# Mutating a nanobody against a FixG C-terminal domain

The starting design was a 125-residue nanobody that lay across the strands of its target, a FixG C-terminal immunoglobulin-like domain-containing protein from Chitinophagaceae. All structures and binding effects described here were computed, not measured. Numbering is sequential along each chain, with no antibody scheme applied.

Target: MTSFWVKNTTDKTINFKATITKFSTMGSFDMTLPFAVAPKDSVLAIRVGFKKNISPALWFKQFIIFPVDSVIFNDPNKAENWIKEMDEKGYLKYTFNLTDSK

Starting design: QVQLVESGGGLVQTGGSLRLSCAASGRTSDLFEVGWFRQAPGKEREFVSSIVLRGGYTFYANSVKGRFTISRDNAKNTVYLQMNSLKAEDTAVYYCAAPVYFASPDMSPSDVDYWGQGTQVTVSS

The two are predicted to dock like this:
């Protein structure tokens, strides 16, 4: 089990959307999931059920952070911008920080 | 952790309608997807419908597509299954179900972390 978290280190509400693919018996479907992260808060973007040790850059088909005036964010589509760690249960956890990269 | 409580089951005639509710309580922020399974006597639990809570994407088994509609009220942490044009083969115990993770491919009983108690739906002629 692997979790993908987004943490907002700013004082502003930050909106993003992430696209994932669900494969079903009726075909594959892209789903664009909207998120709003309150100042200094975190959100679980997705938790996936089995042991795919797959980079965040490959899990999301699209990851778009909506602009906030005078803030430049790191690129969530680059694996090096995610913090990889183990949680207290020994599962993989990736965290992307919404932080002004300037 | 999470508790799921179904309601709205009952006896209805062929061609009739019922609306099932699944109220979620506890750590509901961990829920990604909520769905319905059903089990007829002597059969295995089968997938009926599901909704991805964030974004509202819906999925249906072929046997119910066009007749059943799943929806949600996030303010009440409640998922609804509107069942129309009911047939005798819809007779089953209906279970609300939730994995704590994104299920791909489609949700199966082994993906489910939380089950409700079940509510009986009986369709008579």
């Amino acid at each position: 089990m692997t979790s993908f978290w987004v943490k907002n280190t700013t004082d502003k509400t930050i909106n993003f959307k992430a696209t994932i693919t669900k494969f079903s018996t009726m075909g594959s479907f892209d789903m664009t999931l909207p998120f709003a992260v309150a100042p200094k808060d975190s959100v679980l973007a997705i938790r996936v059920g089995f042991k795919k040790n797959i980079s965040p850059a490959l899990w999301f088909k699209q990851f778009i952070i909506f602009p906030v005036d005078s803030v430049i964010f790191n690129d969530p589509n680059k694996a090096e911008n995610w913090i990889k760690e183990m949680d207290e249960k020994g599962y993989l956890k990736y965290t992307f920080n919404l932080t002004d990269s300037k | 952790q999470v508790q799921l409580v179904e309601s709205g089951g009952g006896l209805v005639q062929t061609g009739g309608s019922l609306r099932l509710s699944c109220a979620a309580s506890g750590r509901t922020s961990d829920l990604f997807e909520v769905g319905w399974f059903r089990q007829a006597p002597g059969k295995e639990r089968e997938f009926v419908s599901s909704i991805v809570l964030r974004g509202g994407y819906t999925f249906y088994a072929n046997s119910v597509k066009g007749r059943f509609t799943i929806s949600r009220d996030n303010a009440k942490n409640t998922v609804y299954l509107q069942m129309n044009s009911l047939k005798a083969e819809d007779t089953a115990v209906y279970y609300c179900a939730a994995p704590v993770y994104f299920a791909s491919p489609d949700m199966s009983p082994s993906d489910v972390d939380y089950w409700g108690q079940g509510t009986q739906v009986t369709v008579s002629s």

The binder's CDR3 ran between target residues K22 and R47, with F102 against target I20, T21, K22, M31 and I46, and D106 reaching target S24 and T25. In CDR2, V52, Y57 and F59 gathered around target M31, while R54 lay along target L33 to F35. F32 in CDR1 met target L33 and I46.

## Step 1: F59T and F102Y

F59T with F102Y left predicted binding essentially unchanged, and the starting design remained the running best. Threonine only grazed the target where binder F59 had covered K22, F29 and M31. Tyrosine kept most of the contacts of binder F102, including its backbone hydrogen bond to target R47.

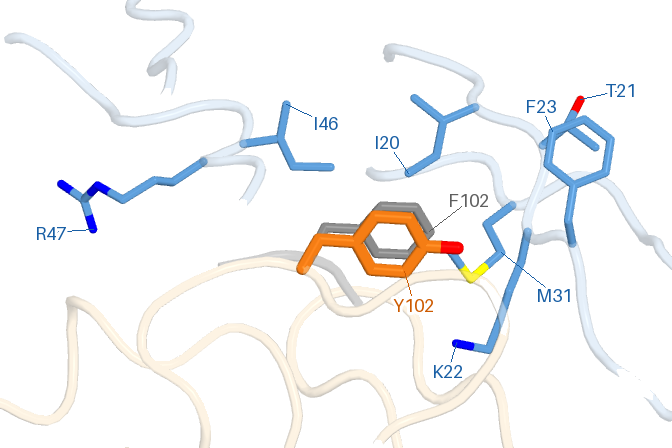
F102Y beside target I20, K22, M31 and I46, with the old side chain gray, the new one orange and target residues blue. The close-ups each come from a single predicted structure, whose polar contacts are dashed; the text goes by what most predictions agree on, which may be fewer bonds.

## Step 2: Y101S and D106E

Predicted affinity barely moved with Y101S and D106E, and neither was kept. The small serine retained target R47 and V48 but lost M1 and G49. The longer glutamate added a hydrogen bond to the backbone of target T25, possibly offsetting that loss.

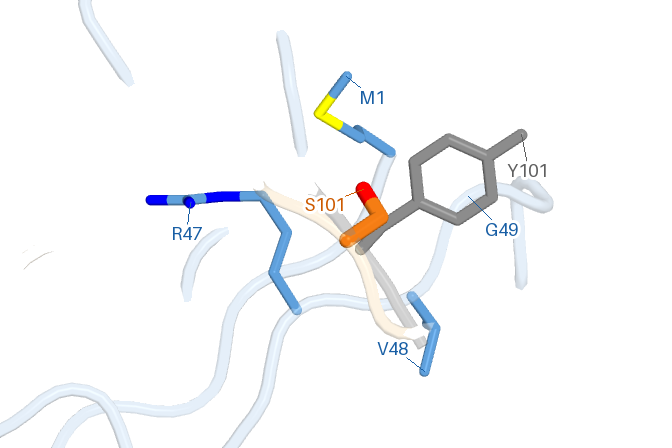
Y101S with target M1, R47, V48 and G49.

## Step 3: D30S, F32I and Y57L

D30S, F32I and Y57L greatly reduced predicted binding, leaving no reliable pose. Binder D30 had only brushed target R47, but F32 had rested on target L33 and I46, and Y57 had hydrogen-bonded to the target T32 backbone. Losing both rings and the tyrosine hydroxyl may explain the drop.

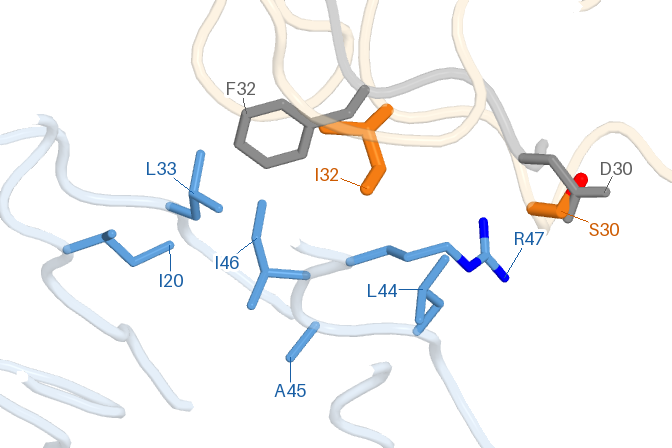
F32I and D30S near target L33, I46 and R47.

## Step 4: V52F, V100W and Y101N

V52F, V100W and Y101N improved predicted binding, and this variant became the running best. Phenylalanine offered target M31 a larger nonpolar face. Tryptophan kept the backbone hydrogen bond to target R47 and also lay against that residue, a pairing that suits an aromatic ring and arginine. Asparagine gave up target M1 but held R47 to G49. In CDR1, D30 gained a salt bridge with target R47, and both D30 and F32 reached target L44. No single mutation could be credited.

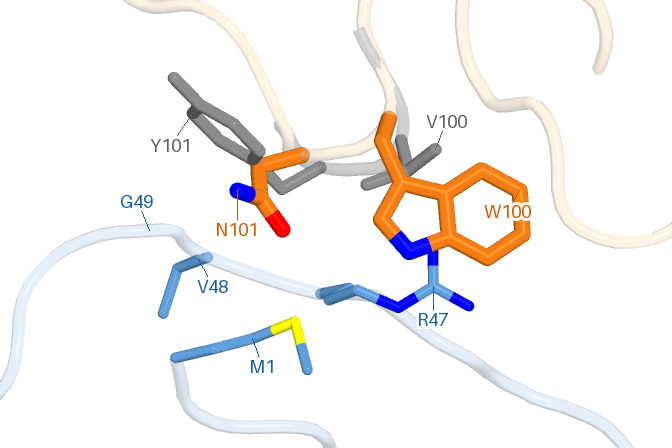
Y101N and V100W with target M1, R47, V48 and G49.

## Step 5: F52V and P105A

Predicted affinity fell with F52V and P105A, so both were dropped. Valine still touched target M31, while alanine exchanged proline's side-chain contact with target F23 for a backbone hydrogen bond. Binder D30 and F32 lost target L44, suggesting that CDR1 had slipped back toward its starting position.

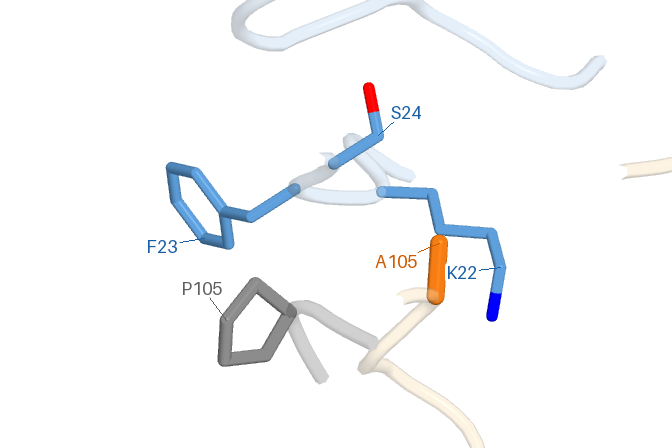
P105A near target K22, F23 and S24, with the old binder laid onto the new pose.

## Step 6: W100L and F102T

W100L and F102T made the design less likely to bind, by the model. Leucine kept the backbone bond to target R47 but turned its side chain toward M1. Threonine hydrogen-bonded to target K22, yet of the hydrophobic residues around binder F102 (target I20, M31, I46, V48 and W59) it reached only I46. Polar bonds apparently did not make up for the lost ring contacts.

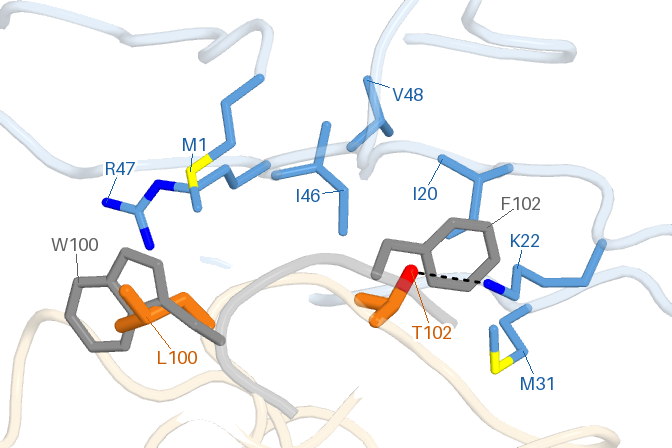
F102T and W100L among target I20, K22, M31, I46 and R47.

## Step 7: D30S, F52V and W100D

Predicted binding was sharply reduced by D30S, F52V and W100D. Valine stayed on target M31, but neither serine nor the new aspartate held a lasting contact. Target R47 thus lost both its salt bridge and its tryptophan partner, and an acid at binder position 100 did not replace them.

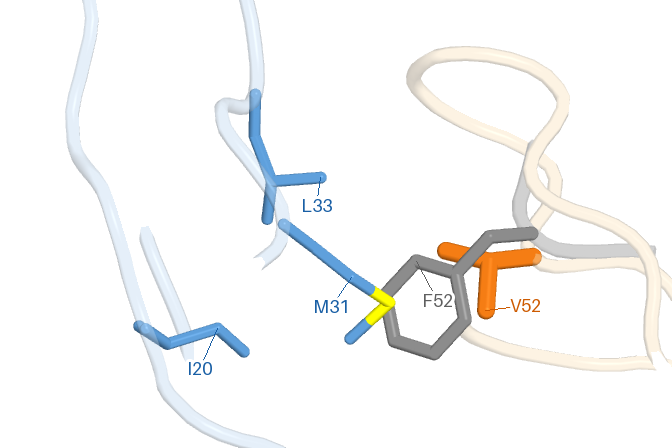
F52V with target I20, M31 and L33.

## Step 8: D30Y, Y57A and A103L

D30Y, Y57A and A103L were expected to hurt badly, and the model could not place the binder with confidence. Tyrosine removed the charge facing target R47, and alanine removed the ring over target M31 and L33. Leucine added bulk where the CDR3 backbone bonded to target K22.

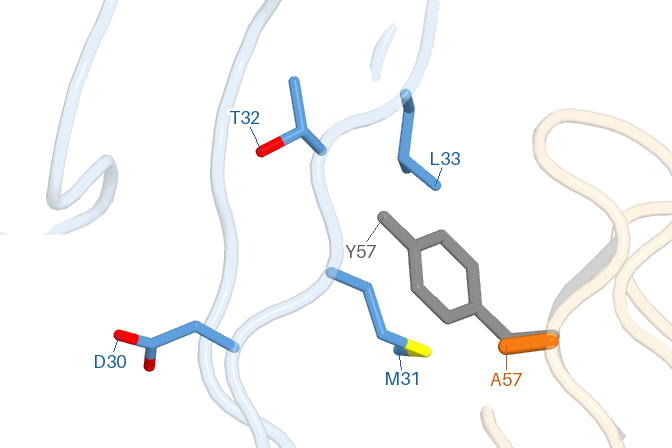
Y57A near target M31, T32 and L33, with the variant laid onto the earlier design's pose.

## Step 9: F52G, G55R and F102W

Predicted affinity fell steeply with F52G, G55R and F102W, and no dependable pose emerged. Glycine left no side chain for target M31, and arginine replaced a glycine that had skimmed target P34. Tryptophan may have been too large for the space between target I20, M31 and I46.

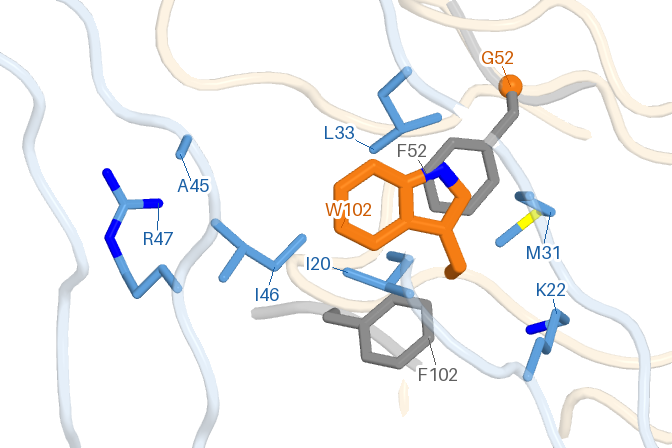
F102W and F52G near target I20, M31 and I46, with the variant laid onto the earlier design's pose.

## Step 10: E33D, W100K and N101L

E33D, W100K and N101L reduced predicted binding. Binder E33 had formed a salt bridge with target K22, which the shorter aspartate did not maintain. Lysine kept only the backbone bond to target R47 and brought a like charge near it. Leucine added contact with target M1, but binder F102 lost target V48 and W59.

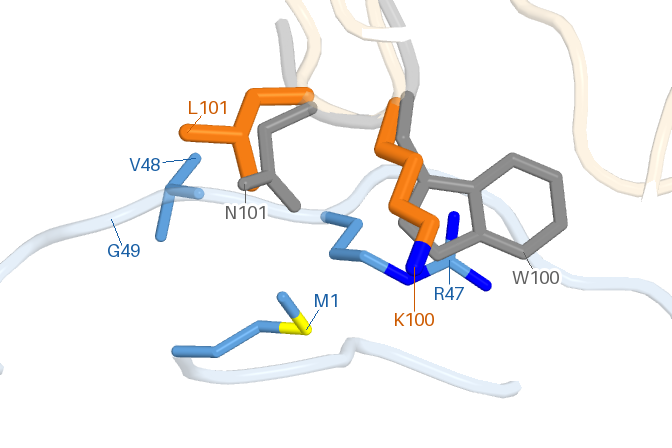
N101L and W100K with target M1, R47, V48 and G49.

## Step 11: D30W and F32Y

With D30W and F32Y, the design was far less likely to bind, by the model, and its pose was uncertain. Tryptophan could not reproduce the salt bridge to target R47. Tyrosine added a hydroxyl to the ring that had met target L44, I46 and R47, perhaps a poor fit for that mostly nonpolar surface.

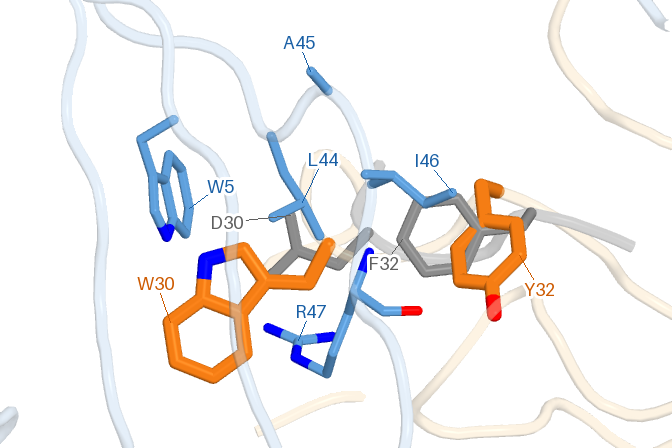
F32Y and D30W near target L44, I46 and R47.

## Step 12: W100E and F102Q

W100E and F102Q caused a large fall in predicted affinity, with no trustworthy pose. Both replaced CDR3 rings with flexible polar side chains. Glutamine probably suited the hydrophobic patch around target I20 and I46 poorly, and an acid again offered no evident benefit beside target R47.

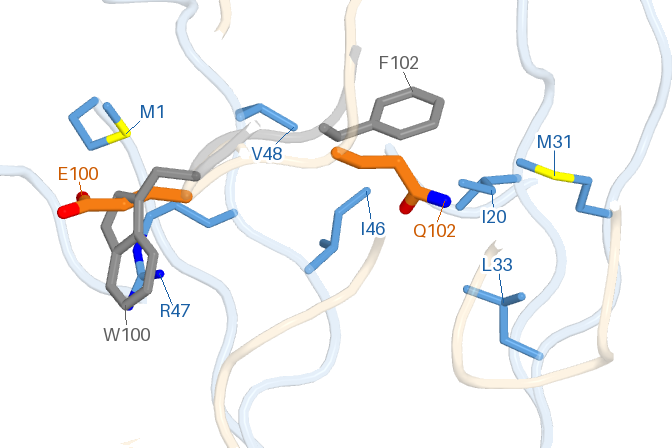
F102Q and W100E near target I20, M31, I46 and R47.

## Step 13: F52I and G55Q

Predicted binding was greatly reduced by F52I and G55Q, and the binder found no settled position. Isoleucine removed the ring on target M31, although the smaller valine had allowed a pose. The earlier contacts did not explain so large a loss; the CDR2 turn near target P34 may need glycine's flexibility at position 55.

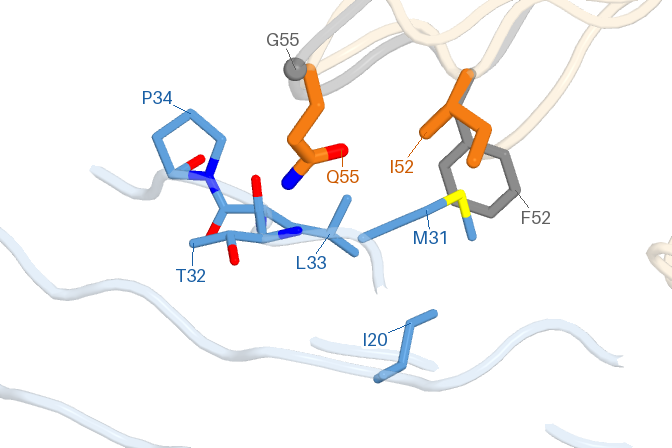
F52I and G55Q near target M31 and P34, with the variant laid onto the earlier design's pose.

## Step 14: R54Y and F102Y

R54Y with F102Y was expected to hurt severely and yielded no credible pose. Binder R54 had stretched along target L33 and F35 and hydrogen-bonded to the P34 backbone, which a rigid tyrosine might not reproduce. F102Y had been tolerated in step 1, casting suspicion on R54Y, though the surrounding sequence had since changed.

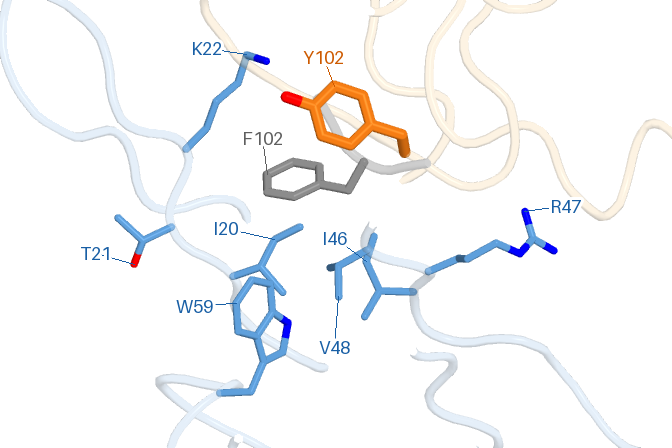
F102Y near target I20, K22, I46 and W59, with the variant laid onto the earlier design's pose.

## Step 15: D30N and F32M

D30N and F32M lowered predicted affinity. Asparagine stayed against target L44 but, being neutral, lost the salt bridge to R47. Methionine retained target I46 and R47 but lost L44. The result suggested that similar size or hydrophobicity alone was not enough in CDR1.

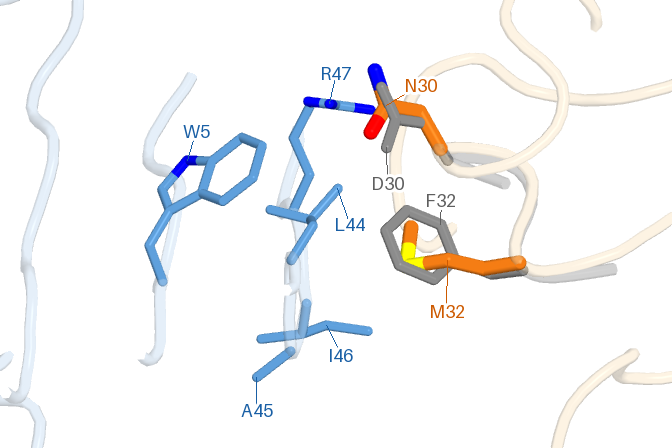
F32M and D30N with target L44, I46 and R47.

## Step 16: D30Y, E33W and F102W

By the model, D30Y, E33W and F102W made binding much less likely, and no pose could be trusted. Bulky rings replaced the acids paired with target R47 and K22, while tryptophan may again have crowded the site of binder F102.

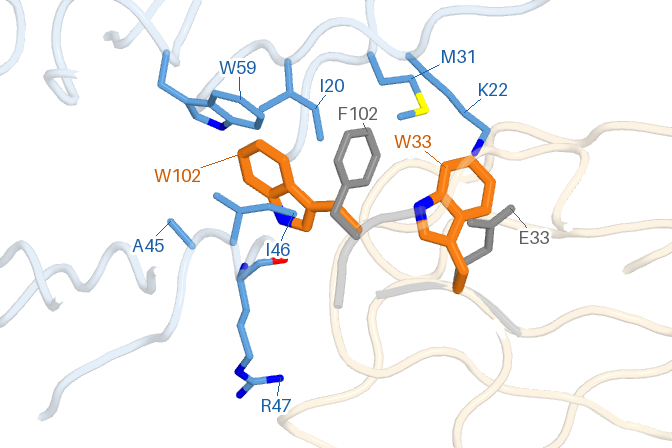
F102W and E33W near target I20, K22, M31 and I46, with the variant laid onto the earlier design's pose.

## Step 17: E33Y, F52G and F59L

Predicted affinity dropped sharply with E33Y, F52G and F59L, leaving the pose unresolved. Tyrosine removed the charge opposite target K22, glycine took the ring off target M31, and leucine shrank a side chain that had touched both. The losses may have compounded on this shared surface.

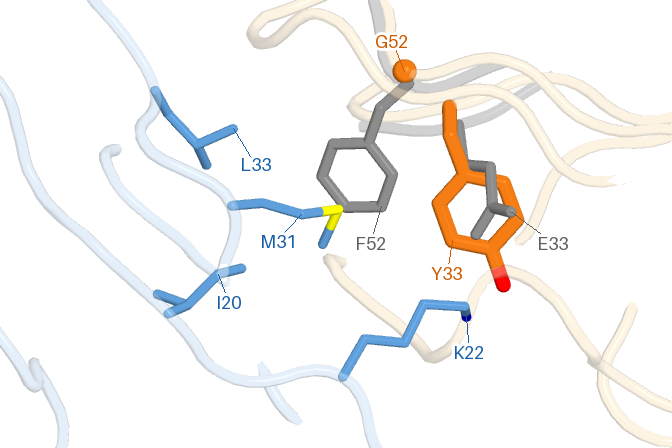
F52G and E33Y near target K22, M31 and L33, with the variant laid onto the earlier design's pose.

## Step 18: D30E and P105A

Predicted binding was improved by D30E and P105A, and both entered the running best. Glutamate kept target L44 and the R47 salt bridge, and added a backbone hydrogen bond to R47. Alanine lost proline's contacts with target F23 and S24, but binder S104 and D106 gained hydrogen bonds to those residues, respectively, perhaps because the loop was freer. This outcome hinted that F52V had caused the loss in step 5, although neither step isolated a mutation.

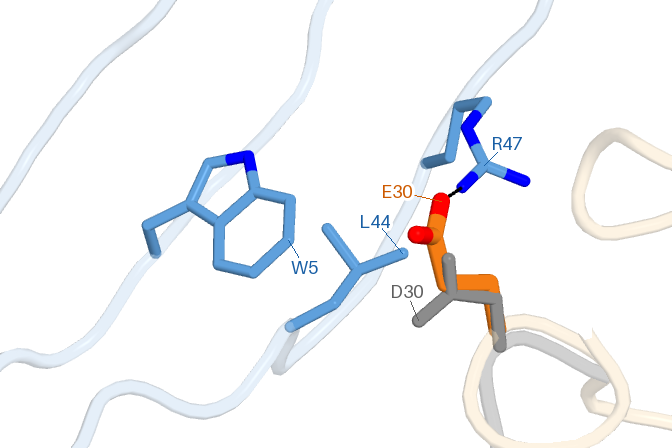
D30E with target W5, L44 and R47.

## Step 19: Y57V and N101D

Y57V and N101D greatly reduced predicted binding, gave no reliable pose and were dropped. Valine removed the ring over target M31 and L33 and the hydrogen bond to the T32 backbone. Aspartate placed a charge where asparagine had lain against target R47, V48 and G49, possibly at a cost in lost hydration.

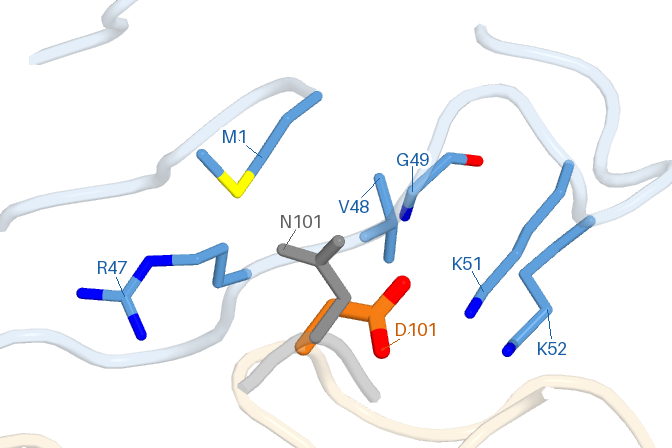
N101D near target R47, V48 and G49.

## The final design

The best design overall came from step 18 and carried D30E, V52F, V100W, Y101N and P105A. Its predicted binding was greatly improved over the start, although the modelled interface was only moderately confident.

Final design: QVQLVESGGGLVQTGGSLRLSCAASGRTSELFEVGWFRQAPGKEREFVSSIFLRGGYTFYANSVKGRFTISRDNAKNTVYLQMNSLKAEDTAVYYCAAPWNFASADMSPSDVDYWGQGTQVTVSS

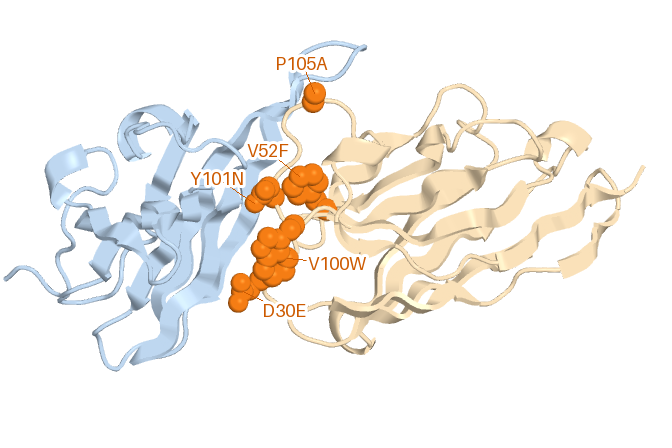
The final complex, with the target pale blue, the binder pale orange and side chains that differ from the start as orange spheres.

## What the predictions favor

The predictions favored a hydrophobic center flanked by charge pairs, although mutations always came in groups and individual preferences remain inferences. Binder F102 filled the patch formed by target I20, M31, I46 and V48, while F52, Y57 and F59 surrounded target M31 and F32 covered target L44 and I46. On the flanks, target R47 was best served by an acid at binder position 30 and tryptophan at 100, and target K22 by glutamate at 33. Binder R54 and the CDR3 backbone supplied hydrogen bonds along the target strands.

Binder positions 59, 101, 105 and 106 accepted some variation. The predictions argued against removing the CDR1 acids, replacing the rings at 32, 52, 57 or 100, or changing R54 or G55. At position 102 they disfavored threonine, glutamine and tryptophan, and at 100 and 101 they disfavored acids, despite the nearby target arginine.